An arginine stands out at the rim of this site, on a loop that leaves a helix otherwise offering leucine and valine. Beside it lies a largely nonpolar surface of helices and loops, with an aspartate and a glutamate along another edge. The target is an archaeal VapC ribonuclease, possibly just one domain of it, and the binder is a nanobody of 114 residues.

Target sequence: MVERKYIDVNVFVYWLVRHPEYGERSREWIRRIENGSRGEYITSALTLHELAVVLSGLAAATLKDPELIWAIVNAVTALPGLEIVPLEKSDHLKAVKLMKEYRLDYEDSLHLAVMLRMRVEKIVSNDTDFDRTPLKRIF

Starting nanobody: DVQLQESGGGLVQAGGSLRLSCAASGSTSGFFVMGWWRQAPGKEREFVARIITARVTQLADSVKGRFTISIDSAENTLALQMNRLKPEDTAVYYCFAASTGRYWGQGTQVTVSS

The predicted pose of the binder on its target:
């Protein structure tokens, strides 16, 4: 039984912007996702929104640009080994408690809430803030 | 250290054509976005065209059907083919590239006379 891994937004950002330091490592994770079994790699709908915000800003554009948003969203949603789960009302309510417990910002706490609901213990992320949580962070 | 150098600007009669080029140096990893913005005297800089992830092209409505954006097969040169030029296309045209940061060229003047 393969233990599931949650993919944080920074992996997708580094991959798509071709980051000079972290881009190669992130692309290796993307290859694993492409070759992975269904459900082996997971992220949430929050990740798609965050990615669109970050990359539209870098493109000197806005969230009113459907062709740009499509290019960003399609790059991630087309990955065959990646399951993208919805946000639930319970995730938002849980996140507020997690912000206090682990001293995380709201978005990181939403990722953690989703991971707890899905029973995923490993996160692929370059964000060391997750080291304050019970998650195992790898990158 | 990323540097962008535009070329191909100049004076052209209305209805004519120009081809702009932008050479990128100082980057070995490539860019998420490359494109063209322009600025006419007394106006804000405005979007003209871009290529996202080297695959998806986007053109401003005012230039659709007249301009074409492409990346040279040599991989270091962005091009803008401008056909059926109008006097309102007169502007300084800036090359733009983005990866972890945003980079702008110095600009090249395009002047379309009647």
């Amino acid at each position: 039984m393969v233990e599931r891994k949650y993919i944080d937004v920074n992996v997708f950002v580094y991959w798509l912007v071709r980051h000079p330091e972290y881009g190669e490592r992130s692309r290796e994770w993307i290859r694993r996702i492409e070759n992975g079994s269904r459900g082996e790699y997971i992220t949430s709908a929050l990740t798609l929104h965050e990615l669109a915000v970050v990359l539209s800003g870098l493109a000197a554009a806005t969230l009113k640009d459907p062709e740009l948003i499509w290019a960003i969203v399609n790059a991630v949603t087309a990955l065959p080994g990646l399951e993208i789960v919805p946000l639930e009302k319970s995730d938002h309510l849980k996140a507020v408690k997690l912000m206090k417990e682990y001293r995380l910002d709201y978005e990181d706490s939403l990722h953690l809430a989703v991971m707890l609901r899905m029973r995923v213990e490993k996160i692929v992320s370059n964000d060391t803030d997750f080291d304050r949580t019970p998650l195992k962070r790898i990158f | 250290d990323v540097q962008l150098q535009e070329s191909g600007g100049g004076l052209v009669q209305a209805g004519g054509s120009l081809r702009l080029s932008c050479a990128a140096s100082g980057s070995t990893s490539g860019f998420f976005v490359m494109g063209w913005w322009r600025q006419a005297p007394g106006k804000e800089r405005e979007f003209v065209a871009r290529i996202i992830t080297a695959r998806v092209t986007q053109l401003a409505d005012s230039v659709k059907g007249r301009f074409t954006i492409s990346i040279d097969s040599a991989e270091n040169t962005l091009a803008l083919q401008m056909n059926r030029l109008k006097p309102e296309d007169t502007a300084v045209y800036y090359c733009f590239a983005a990866s972890t940061g945003r980079y702008w060229g110095q600009g090249t003047q395009v002047t379309v006379s009647s």

All the structures here are computed, so read every effect on binding as a prediction rather than a measurement. Numbering runs sequentially along each chain and follows no antibody scheme.

At the start, the binder's CDR1 sets F32 among the target's L16, V17, L55 and I72, while its S29 meets that arginine, R18. CDR2 faces target D65, L68 and A71, and CDR3 lies along H19, L58, A59 and A60. Each round is compared with the parent sequence, the best design up to that point.

## Round 1: CDR1 and CDR3 together

Four changes are made to the binder: G30H/F96L/T100V/R102K. The predicted outcome for binding is a decline. In the parent sequence, G30 grazes target V17 and R18, F96 rests on A59 and A60, T100 on H19, and R102 on L58. The variant cannot be placed reliably on the target, so we can neither read its contacts nor single out a responsible change.

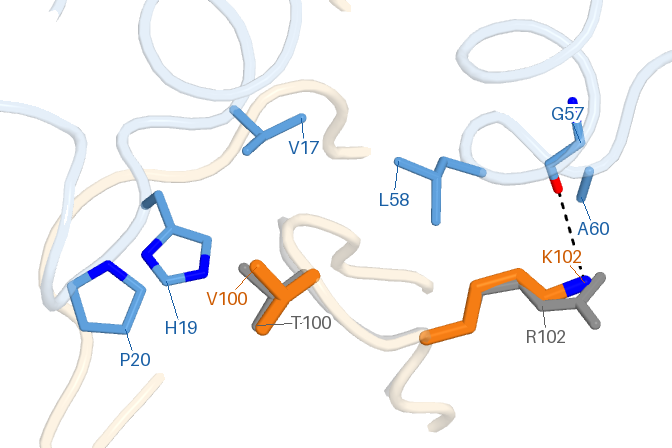
T100V and R102K near target H19, G57 and L58, with old side chains in gray, new ones in orange and target residues in blue. These views use one predicted model apiece and draw its polar contacts as dashes; the text counts only contacts that most of the models share.

## Round 2: position 50

Put simply, R50N is predicted to make the binder stick less tightly. R50, in CDR2, forms a salt bridge with target D65 and a hydrogen bond to the backbone of A59. Asparagine is neutral and much shorter, so it probably cannot bridge those partners, though the variant's placement is too uncertain to show this.

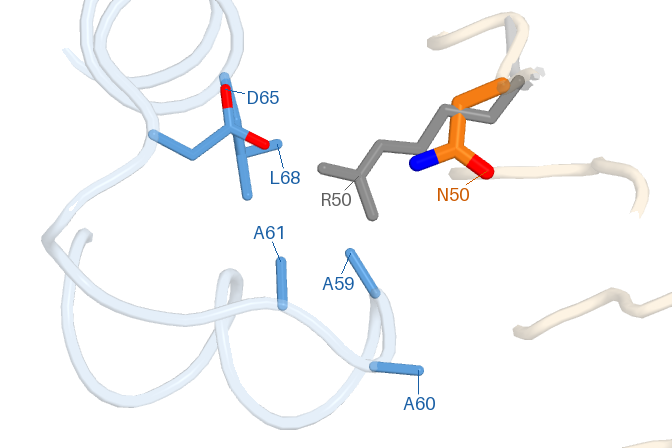
R50N near target A59, D65 and L68, with the variant laid onto the earlier design's pose.

## Round 3: position 32

For predicted binding, F32H is detrimental. The binder's F32 sits against target L16, V17, L55 and I72, an entirely hydrocarbon neighborhood. Histidine keeps a ring but brings nitrogens that need hydrogen-bond partners. No dependable binding mode emerges, and the cost of burying a polar group is my best guess at why.

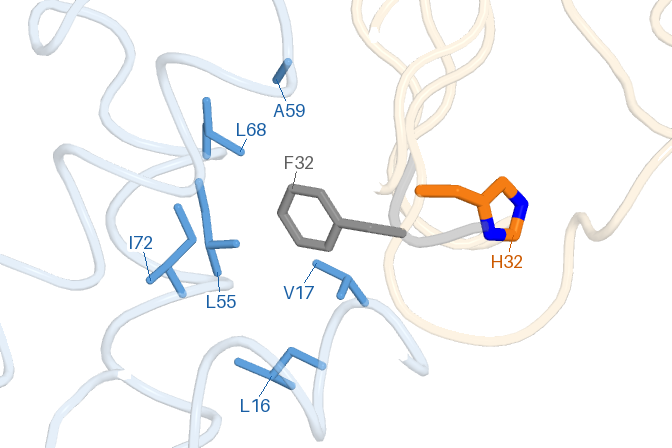
F32H among target L16, V17, L55 and I72.

## Round 4: position 99

The next change is S99R, in CDR3, and modeled binding is essentially unchanged. The serine only brushes target V17 and L58. Arginine also reaches R18 and P20, but just as lightly, while the binder's S29 loses its hydrogen bond and packing with R18. The extra length seems to buy nothing overall, and S99 stays.

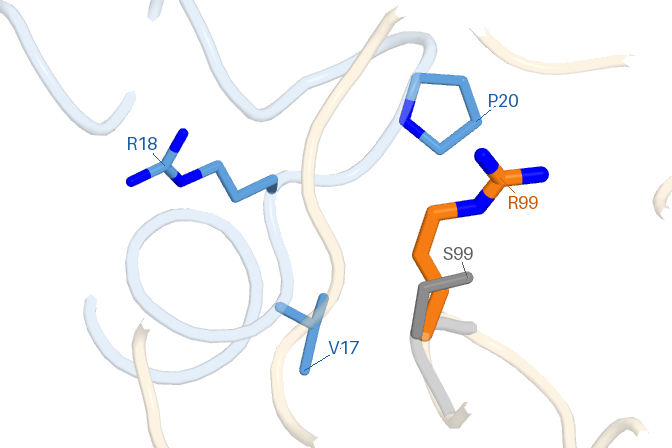
S99R beside target V17, R18 and P20.

## Round 5: position 30

With G30K, the binder is expected to hold the target less tightly. G30 lies in CDR1, just within reach of target V17 and R18, and the lysine variant finds no convincing orientation. A large side chain may crowd this spot or restrict a loop that relies on glycine's flexibility. Either would fit round 1, although histidine was not tested alone there.

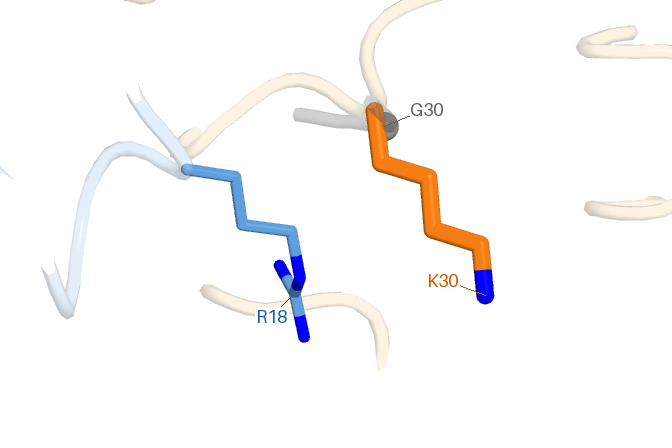
G30K next to target R18.

## Round 6: position 99 again

S99D is unfavorable for computed binding. The serine's slight contacts are with target V17 and L58, and the variant gives no trustworthy complex to compare. A short side chain may hold its charge too close to those nonpolar residues, whereas the tolerated arginine can carry its charge farther out.

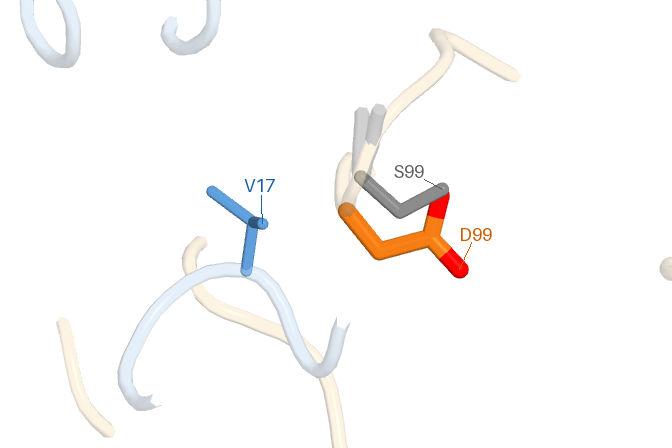
S99D near target V17.

## Round 7: position 50 again

The binder receives R50K, and the predicted result is a decline. Lysine keeps the positive charge that R50 presents to target D65, yet the complex again becomes uncertain. Taken with R50N, this suggests that charge alone is not enough. Arginine's broad, flat guanidinium may be needed to engage D65 and the A59 backbone together.

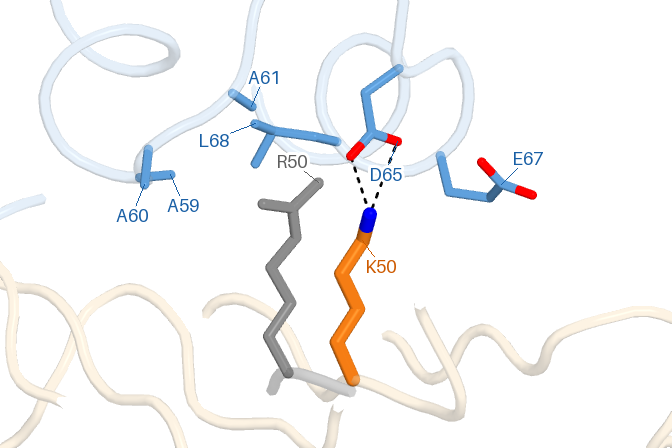
R50K near target A59, D65 and L68.

## Round 8: position 32 again

F32L leaves the binder sticking about as before in the model. Leucine keeps the contact with target L55 but gives up L16, V17 and I72. Elsewhere, binder T53 gains L16, V56 gains W70 and R102 gains A60, while V33 and F96 lose A59 and Q58 loses its hydrogen bond to D65. These trades apparently cancel. Set against histidine, the result implies that nonpolar character matters more here than a ring. F32 is retained.

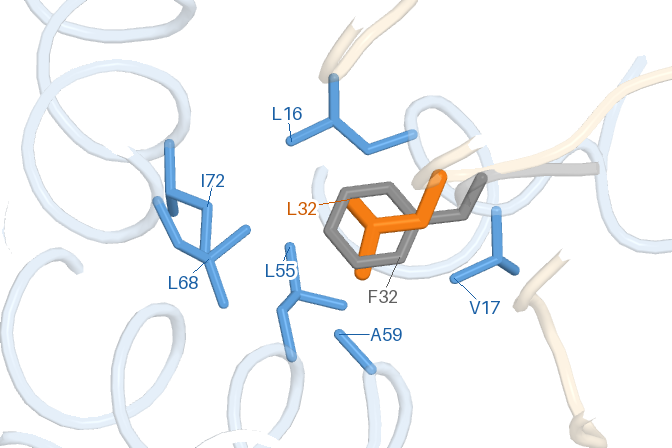
F32L among target L16, V17, L55 and I72.

## Round 9: position 102

For predicted binding, R102Q is strongly beneficial. The arginine, in CDR3, simply leans on target L58. Glutamine preserves that packing and adds hydrogen bonds to the backbone of G57 and L58. These residues lie at the end of a helix, where carbonyls often lack partners, and a neutral amide of this length plausibly reaches them without the cost of burying a charge. R102Q enters the parent sequence.

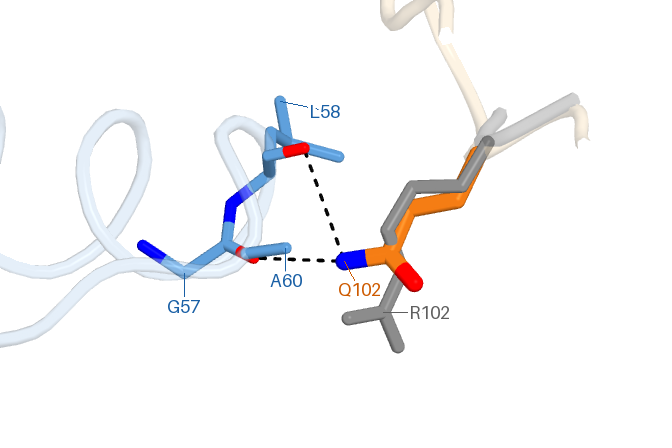
R102Q beside target G57, L58 and A60.

## Round 10: position 53

A change is made in CDR2, T53W, and the computed outcome is a large improvement. Threonine hardly reaches target L16. Tryptophan lies across L16, R18, A71 and A75 and hydrogen-bonds to the L16 backbone. The small alanines presumably leave room for a broad ring, and the indole NH is a natural donor for a backbone carbonyl.

The neighbors adjust. Binder I52 lets go of L68 and A71, and V56 of A71, while R50 picks up L68, Q58 bonds to the E67 backbone, and the S29 backbone bonds to R18. The parent sequence now carries T53W/R102Q.

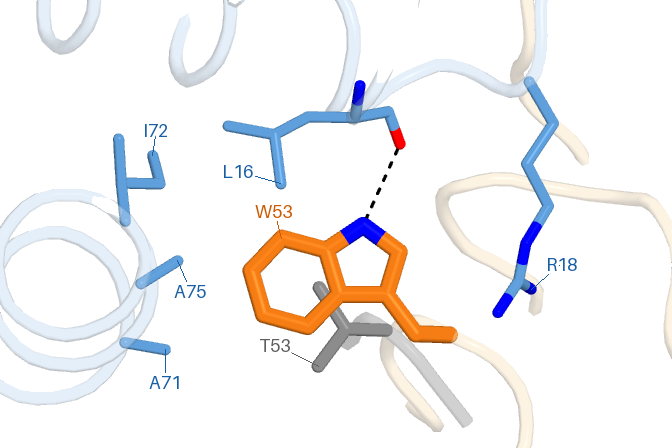
T53W against target L16, R18, A71 and A75.

## Round 11: position 33

V33L is predicted to leave the binder gripping much as it did. In the current parent sequence, V33 of CDR1 only skims target A59. Leucine packs against it properly, but the binder's F32 loses that same contact. One neighbor appears to replace the other, and V33 stays.

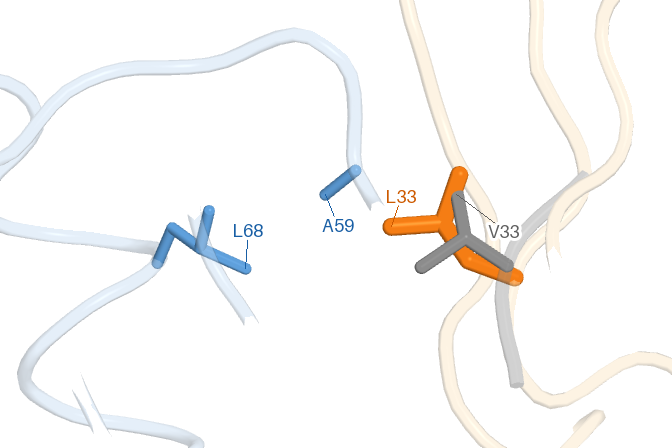
V33L near target A59 and L68.

## Round 12: position 53 again

W53I is strongly detrimental to modeled binding. Isoleucine still touches target L16, but the backbone hydrogen bond and the coverage of R18, A71 and A75 disappear. Binder I52 returns to L68 and A71, and S29 gains a bond to the R18 backbone. Meanwhile R50 loses L68, and both the Q58 hydrogen bond and the framework K64 salt bridge to E67 go. Being hydrophobic is evidently insufficient; the indole's breadth and donor probably matter.

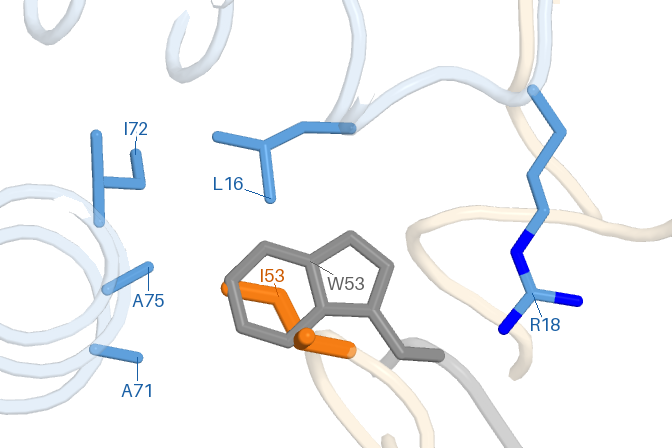
W53I beside target L16, R18, A71 and A75.

## Round 13: position 28

The change here is T28S, in CDR1, and the predicted outcome is a decline. Threonine has no persistent target contact, and serine only grazes P20. Binder S29 changes its hydrogen bonding with R18 and gains P20, Q58 switches from the E67 backbone to D65, and R50 loses L68. The contacts do not clearly explain the decline.

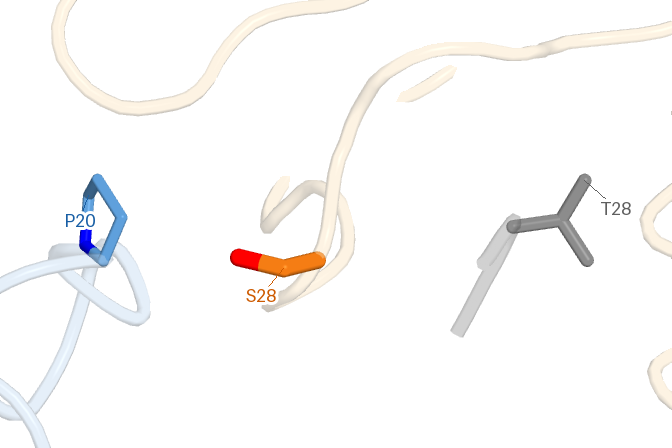
T28S near target P20, with the old binder laid onto the new pose.

## Round 14: all three CDRs

Together, S29Y/R50P/A54T/S99F are expected to make the binder stick far less tightly. In the parent sequence, S29 bonds through its backbone to target R18, R50 engages D65 and L68, A54 brushes R18, and S99 brushes V17 and L58. The variant has no reliable placement. Given the earlier rounds, I suspect R50P, which removes the salt bridge and constrains the backbone, but nothing isolates it.

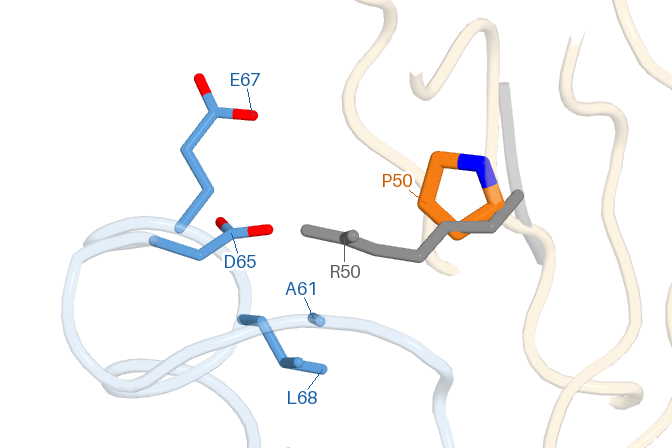
R50P near target D65, E67 and L68, with the variant laid onto the earlier design's pose.

## Round 15: positions 32, 59, 96 and 99

For computed binding, F32I/L59S/F96V/S99G is very unfavorable. The binder's F32 now covers target V17, L55, L58 and A59, and F96 covers A59 and A60. Its own L59 lightly touches E67, and S99 remains peripheral. All four side chains shrink, and no credible complex results. Losing both aromatic rings could hollow out the interface, though the individual effects cannot be separated.

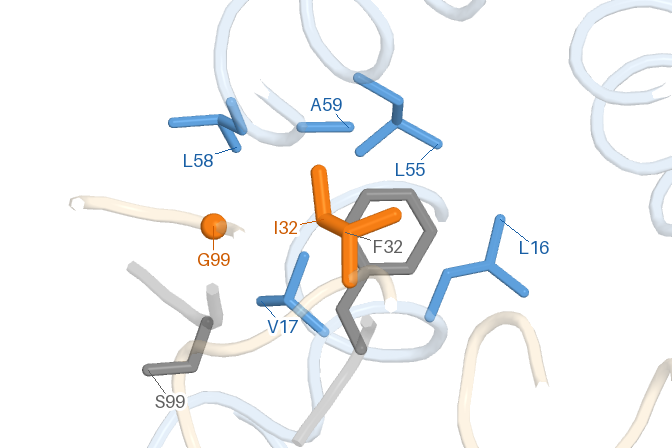
F32I and S99G near target V17, L55, L58 and A59.

## Round 16: CDR2 and CDR3 together

The binder takes W53L/Q58N/S99N/T100S, and predicted binding declines. Like isoleucine, leucine at 53 keeps only target L16. N58 still packs against E67 but loses the backbone hydrogen bond, N99 is as marginal as serine, and S100 loosens the contact with H19. Binder I52 regains L68 and A71 and S29 bonds to the R18 backbone, but R50 loses L68, K64 loses E67 and W104 loses A60. The missing tryptophan is a likely contributor, judging from round 12.

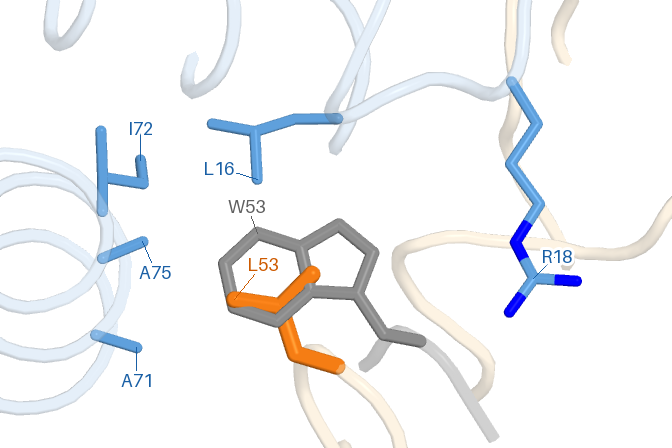
W53L beside target L16, R18, A71 and A75.

## Round 17: positions 28, 56, 58 and 99

Put simply, T28S/V56I/Q58N/S99L is predicted to make the binder stick more tightly. S28 makes no lasting contact, I56 just reaches target A71, and N58 keeps the E67 packing without the hydrogen bond. L99 settles on P20, a nonpolar ring that suits leucine. Elsewhere, binder S29 bonds to the R18 backbone, I52 regains L68, and framework E75 forms a salt bridge with R18.

The P20 packing and the salt bridge are plausible sources of the gain, but no single change can be credited. T28S was unfavorable alone, and Q58N also appeared in round 16. All four are carried forward.

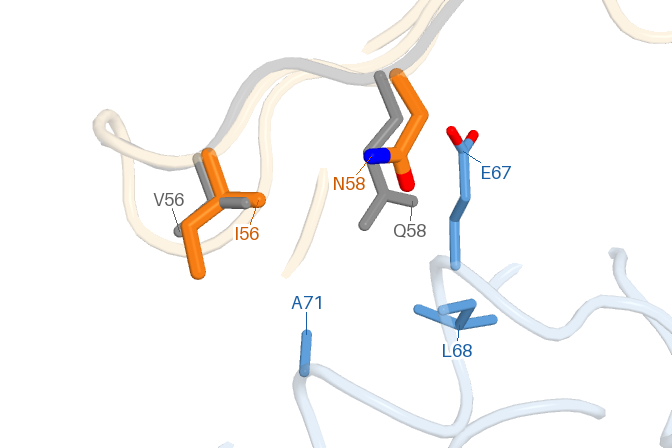
Q58N and V56I near target E67, L68 and A71.

## The resulting design

The best design overall carries T28S/T53W/V56I/Q58N/S99L/R102Q. Its interface is modeled with confidence, and its predicted binding is far better than at the start.

Final nanobody: DVQLQESGGGLVQAGGSLRLSCAASGSSSGFFVMGWWRQAPGKEREFVARIIWARITNLADSVKGRFTISIDSAENTLALQMNRLKPEDTAVYYCFAALTGQYWGQGTQVTVSS

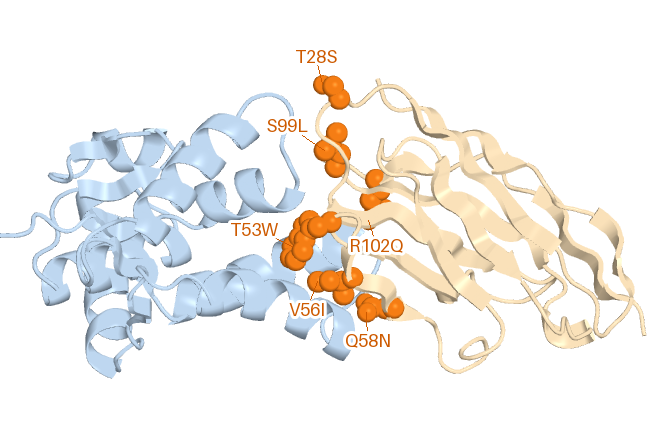
The final complex, with the target in pale blue, the binder in pale orange and side chains that differ from the start as orange spheres.

## What this target wants

The predictions favor side chains that combine packing with hydrogen bonds to the target's backbone. The clearest cases are tryptophan at binder position 53, spanning L16, A71 and A75, and glutamine at 102, against G57 and L58. Between them the models prefer a nonpolar core, with phenylalanine or leucine at 32, and with F96, W37 and W104 around target A59 and A60, although those three were never varied alone.

At the edges, the predictions favor arginine specifically at 50, facing target D65. The final model also pairs binder K64 with E67 and E75 with R18, and sets L99 on P20, but their separate contributions are untested. The changes to avoid, on this computed evidence, are histidine at 32, lysine at 30, aspartate at 99, shorter replacements for R50, and smaller aliphatic side chains in place of W53.